The starting design is a helical minibinder of 88 residues, set against a YolD-like family protein.

Target sequence: MMDHQLDLSKVRDRGNKKWVAMMLPEHLKLIRSYSEEQTKVPRPILNEWDLEAIEETINIANKRKCDVTIKMWRDGEFILRGGIIQNVDLKNRTIEVDDPFGLHNYNLDLIVDVTVLE

Starting binder: SRRRRRRRIRRYRREVKRLIRRIFRLARRMRRLRRRQPRRYYRLFRLALRLFLEMDGYDEEDWIEFIEILEEMVEEFEEAVEELERRQ

Predicted complex (target, then binder):
Amino acid sequence: MMDHQLDLSKVRDRGNKKWVAMMLPEHLKLIRSYSEEQTKVPRPILNEWDLEAIEETINIANKRKCDVTIKMWRDGEFILRGGIIQNVDLKNRTIEVDDPFGLHNYNLDLIVDVTVLE
Amino acid sequence: SRRRRRRRIRRYRREVKRLIRRIFRLARRMRRLRRRQPRRYYRLFRLALRLFLEMDGYDEEDWIEFIEILEEMVEEFEEAVEELERRQ
Repeated sequence: MMDHQLDLSKVRDRGNKKWVAMMLPEHLKLIRSYSEEQTKVPRPILNEWDLEAIEETINIANKRKCDVTIKMWRDGEFILRGGIIQNVDLKNRTIEVDDPFGLHNYNLDLIVDVTVLE
Repeated sequence: SRRRRRRRIRRYRREVKRLIRRIFRLARRMRRLRRRQPRRYYRLFRLALRLFLEMDGYDEEDWIEFIEILEEMVEEFEEAVEELERRQ
């Protein structure tokens, strides 16, 4: 049993970012291996209450202009995106999100969860 | 105990959200300072979200490791922002 808090002593060489580069490739391999072993996930079934909660969260986050993560299901896998909701187009069933690297539109019908990062 | 473990996981989750918010803010500041960023920072941003997506399966060691990775990412973004600010 590990009985310690976050132990930052293992990342102490912060003057040289080489440690970060070594860590990131190692962690990428681990995460990729885990993901590759997964089979396709069936489309989640969202009841009426789930859909209403998602819509309410979208509306609140849009008014507050807070950061969100948006979980979508597409072609047997989950996809996570994030940013600040800019516009909700109910006619076209899209949501415009200001991702720090660009503006993106996402299909509302693919969204299975929205989480506020507050 | 089970109560203690749940409390630690909630704290880890809160810290992860805080660090991801910090990365978002730094990435936006980079965009304001420079129209195009190196692909490296986009890859780091997407990695953070990918790891966040997988967190439901994390044990306590995984949470600690995730936080350490995010802290290093924040430092990378902070360094990039500082460099861009010096060039202004």

The binder's first helix lays F24 against target G82, G83 and L117, while its R28 and R31 form salt bridges with target D67 and D98. The second helix runs from target F101 across L80, and the third meets the target near V20 and H27. All structures and binding effects here come from computer prediction, not measurement. Mutations are always in the binder, and the starting design is the first lead.

## Trial 1

Problem: Y42 packs against target F101. What follows from Y to G at position 42?

Solution: Predicted binding is about the same, and the current lead stays. Glycine only grazes F101, but other binder residues also cover that ring, which may make the tyrosine dispensable.

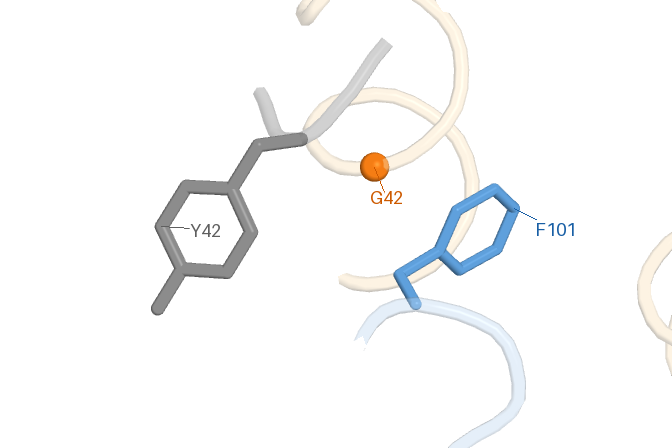
Y to G at position 42 beside target F101, with the old side chain gray, the new one orange and target residues blue. These views use one predicted model apiece and draw its polar contacts as dashes; the discussion ignores those that don't recur across predictions.

## Trial 2

Problem: F45 rests on target D99, P100 and F101, and L47 on target L28. What do F to R at position 45 and L to I at position 47 do together?

Solution: The modelled interaction gets far weaker, and the pair is dropped. No reliable bound arrangement emerges. A charged side chain probably suits the nonpolar P100 and F101 poorly, though either mutation could be responsible.

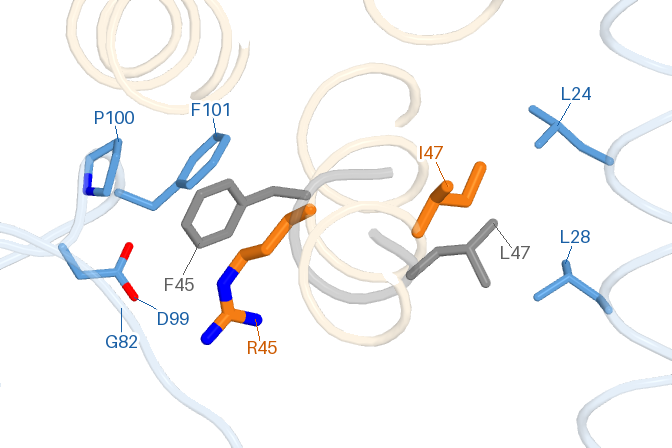
F to R at position 45 and L to I at position 47, overlaid on the earlier pose near target L28, P100 and F101.

## Trial 3

Problem: L53 touches target K71, F78 and L80. How does L to F at position 53 fare?

Solution: It is predicted to strengthen binding and becomes the current lead. The ring keeps K71 and L80 and trades F78 for T69 and I70, while binder F52 moves from L80 to target T115. A broad, flat side chain likely covers these strands better.

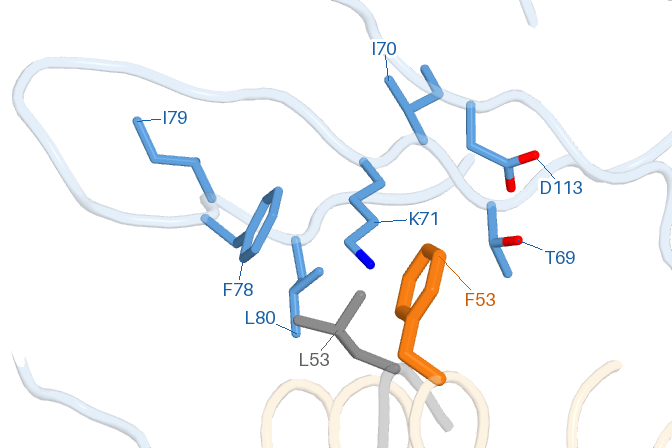
L to F at position 53, with target T69, I70, K71, F78 and L80.

## Trial 4

Problem: R40 lies against target V20. What happens with R to E at position 40?

Solution: The variant is expected to be a weaker binder and is set aside. E40 meets target W19, the binder shifts, and its R31 loses a hydrogen bond to the target D99 backbone. The charge reversal may act indirectly, by disturbing the pose.

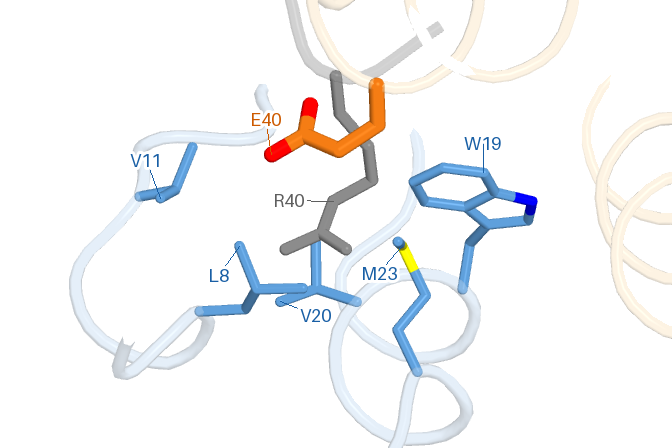
R to E at position 40 near target W19 and V20, with the old binder overlaid on the new pose.

## Trial 5

Problem: E79 has no lasting contact with the target. Does E to L at position 79 matter?

Solution: The modelled interaction is essentially unchanged, so the current lead stands. Leucine finds no steady partner either.

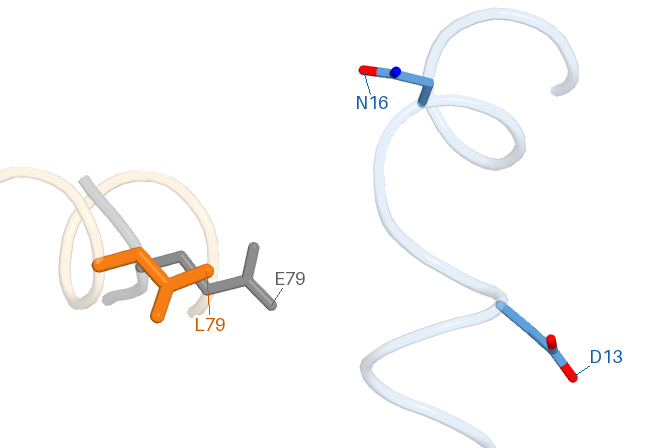
E to L at position 79, with target D13 and N16.

## Trial 6

Problem: M73 only brushes target W19 and M23. What comes of M to K at position 73?

Solution: Expected binding holds level, and the mutation is not kept. Lysine makes no persistent contact and the pose shifts, but methionine probably contributed little.

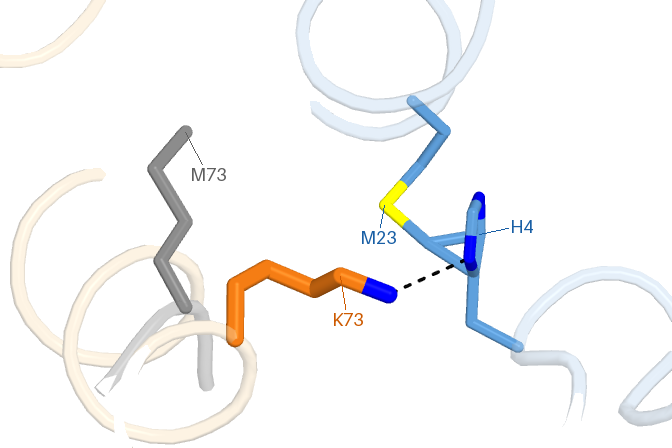
M to K at position 73 near target H4 and M23, with the old binder overlaid on the new pose.

## Trial 7

Problem: E79 still lacks a steady target partner. What about E to T at position 79?

Solution: No real change in binding is predicted, and the current lead remains. Threonine also stays clear, suggesting that this position lies outside the interface.

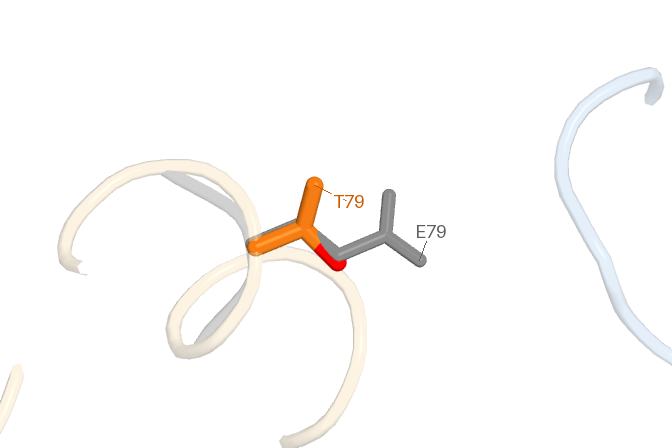
E to T at position 79, with the old binder overlaid on the new pose and no target residue close enough to draw.

## Trial 8

Problem: R21 packs against target L117 and hydrogen-bonds to its backbone, while E76 skims target V20. What results from R to F at position 21 with E to V at position 76?

Solution: The pair is predicted to weaken binding and is discarded. The pose shifts and V76 loses touch with the target. F21 still meets L117, but its ring cannot supply the hydrogen bond, a plausible part of the cost.

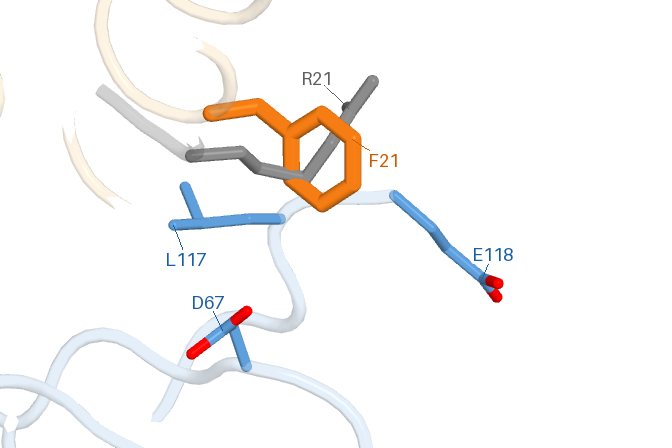
R to F at position 21, with target D67, L117 and E118.

## Trial 9

Problem: F24 touches target D67, G82, G83, P100 and L117. R31 pairs with target D98, bonds to the D99 backbone and lies against P100 and F101. How do F to W at position 24 and R to K at position 31 fare?

Solution: A much weaker binder is expected, and neither is kept. In a shifted pose, W24 retains only D67 and G82. K31 keeps the salt bridge and P100 but loses the backbone bond and F101. Tryptophan may be too bulky, and lysine lacks arginine's branched hydrogen-bonding tip; their shares of the loss are unknown.

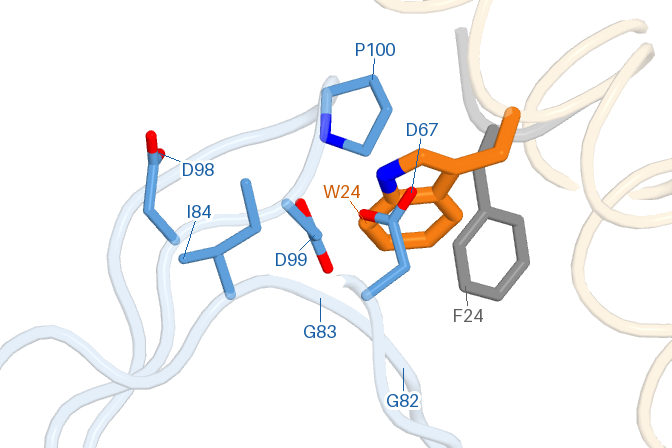
F to W at position 24, with target D67, G82, G83 and P100.

## Trial 10

Problem: R28 forms a salt bridge with target D67 and touches I84 and P100, while F53 covers target T69, I70, K71 and L80. What follows from R to M at position 28 with F to M at position 53?

Solution: Modelled binding gets far weaker, so the current lead stays. The binder shifts, M28 lies along target D98 to P100, and M53 holds only L80. Binder R21 and R25 take over pairing with D67, apparently without making up for the losses.

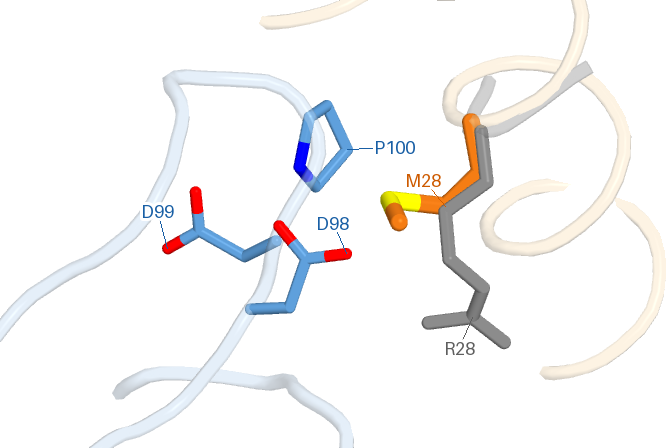
R to M at position 28 near target D98, D99 and P100, with the old binder overlaid on the new pose.

## Trial 11

Problem: E54 rests against target Y34. What does E to R at position 54 do?

Solution: Predicted binding stays about the same, and the mutation is left behind. Arginine keeps Y34 and adds a salt bridge with target E37. Such pairs can gain little when water competes for both charges, which may apply here.

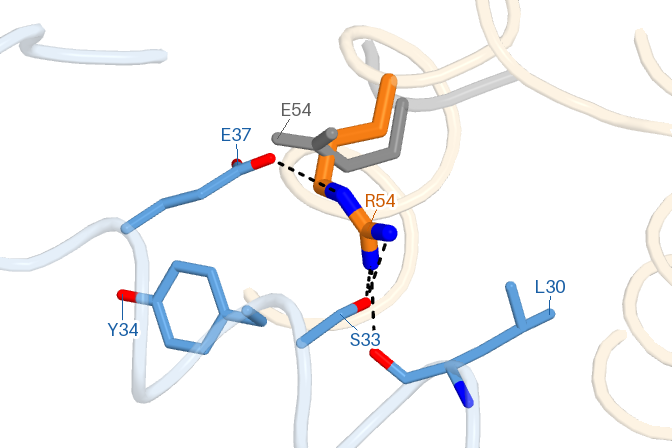
E to R at position 54, with target Y34 and E37.

## Trial 12

Problem: L44 packs against target M23, and E76 lightly touches target V20. What happens with L to Q at position 44 and E to F at position 76?

Solution: The modelled interaction gets weaker, and both are dropped. F76 reaches target W19, but Q44 has no steady contact, the pose shifts, and binder F52 leaves target T69 and T115. Lost nonpolar packing may outweigh the new contact.

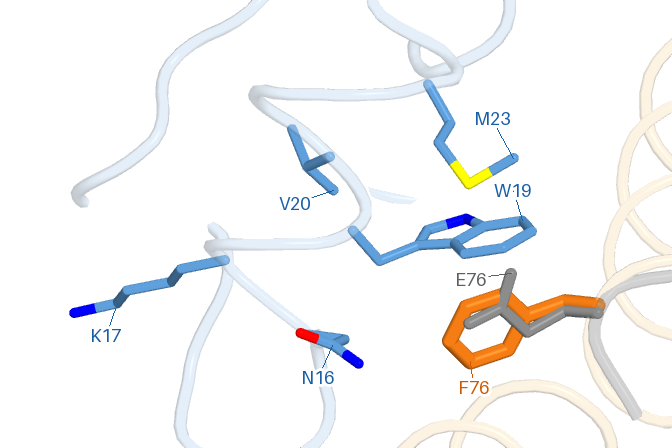
E to F at position 76, with target W19, V20 and M23.

## Trial 13

Problem: E54 touches target Y34, and E65 touches target L30. What comes of E to Q at position 54 with E to Q at position 65?

Solution: Together they are predicted to strengthen binding, giving a new current lead. Q54 only skims target L30, S33 and E37, and Q65 stays on L30. The contacts do not explain the gain, though a neutral amide may be easier than a charge to place beside leucine.

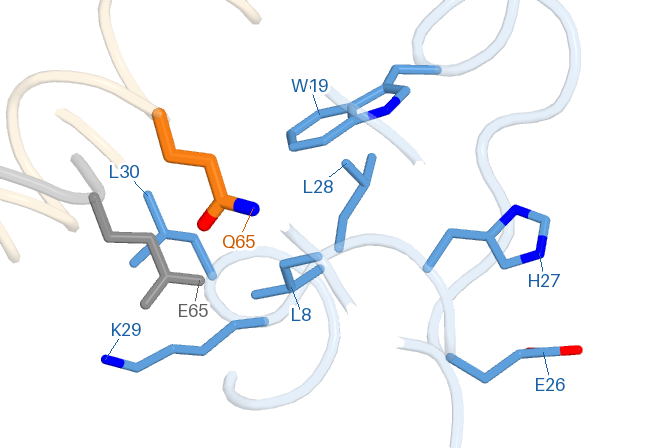
E to Q at position 65, with target H27, L28, K29 and L30.

## Trial 14

Problem: I20 packs against target L117. How does I to V at position 20 fare?

Solution: A weaker binder is expected, so isoleucine stays. Valine scarcely reaches L117, the pose shifts, and binder F24 loses target P100. The shorter side chain probably leaves this nonpolar contact underfilled.

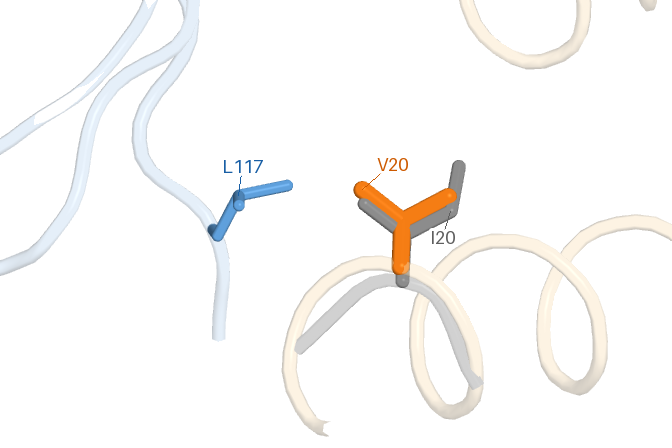
I to V at position 20 beside target L117, with the old binder overlaid on the new pose.

## Trial 15

Problem: I20 rests on target L117, while Q37 has no stable contact. What results from I to M at position 20 with Q to P at position 37?

Solution: The modelled interaction gets stronger, and this becomes the current lead. M20 keeps L117, P37 packs against target F101, and binder R31 gains F101 and a hydrogen bond to the target P100 backbone. Methionine's reach or a proline-stiffened loop could be helping; the trial cannot separate them.

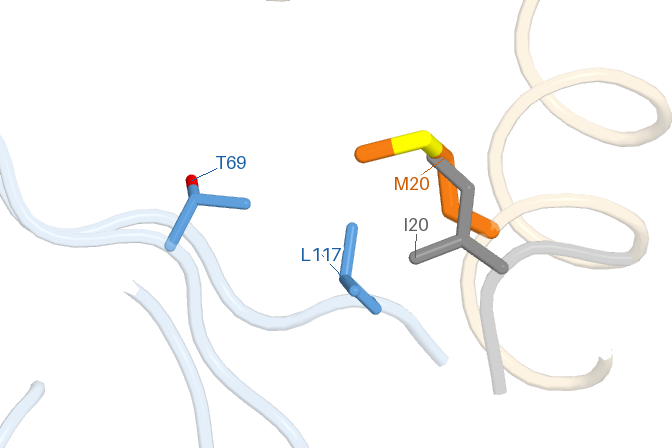
I to M at position 20, with target T69 and L117.

## Trial 16

Problem: F24 touches target D67, G82, G83, P100 and L117, while D62 lies against target L30 and forms a salt bridge with K29. What do F to L at position 24 and D to E at position 62 do?

Solution: They are predicted to weaken binding and are not kept. The pose shifts, L24 retains only D67 and P100, and E62 loses its partners. Leucine may cover the glycines less well than a flat ring, and the lost salt bridge could also matter.

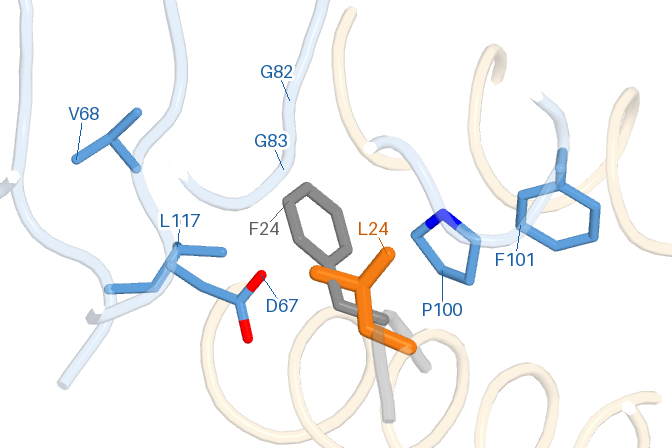
F to L at position 24, with target D67, G82, G83, P100 and L117.

## What the target wants

The best design comes from trial 15 and carries M20, P37, F53, Q54 and Q65. It is predicted to bind far more strongly than the start, with a confidently modelled interface.

Final binder: SRRRRRRRIRRYRREVKRLMRRIFRLARRMRRLRRRPPRRYYRLFRLALRLFFQMDGYDEEDWIQFIEILEEMVEEFEEAVEELERRQ

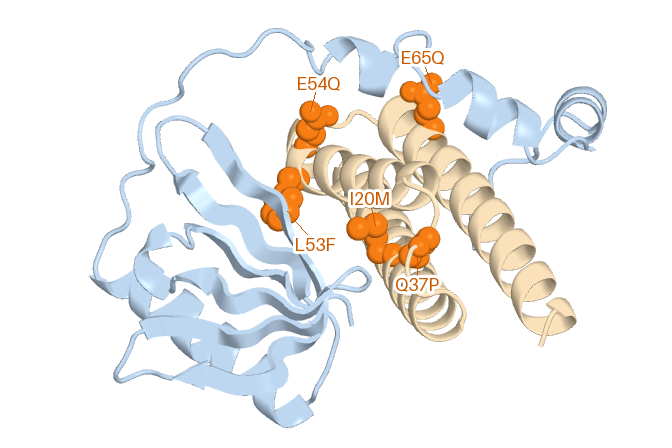
The final complex, with the target pale blue, the binder pale orange and side chains that differ from the start as orange spheres.

The predictions favor phenylalanine at binder position 53, over target T69 to K71 and L80, and a nonpolar side chain longer than valine at 20, against target L117. They also favor keeping R40.

Other preferences rest on paired mutations and are less certain. Binder F24 suits target G82 and G83, F45 and P37 suit the patch around target F101, and L44 is best left nonpolar. Binder R21, R28 and R31 serve the target's L117 backbone, D67 and D98 respectively. Binder D62 pairs with target K29, and glutamines are favored jointly at 54 and 65.

Binder positions 42, 73 and 79 tolerate the substitutions tried. The predictions argue against shortening residue 20, resizing the ring at 24, putting a charge at 45, or giving up the arginines' polar contacts.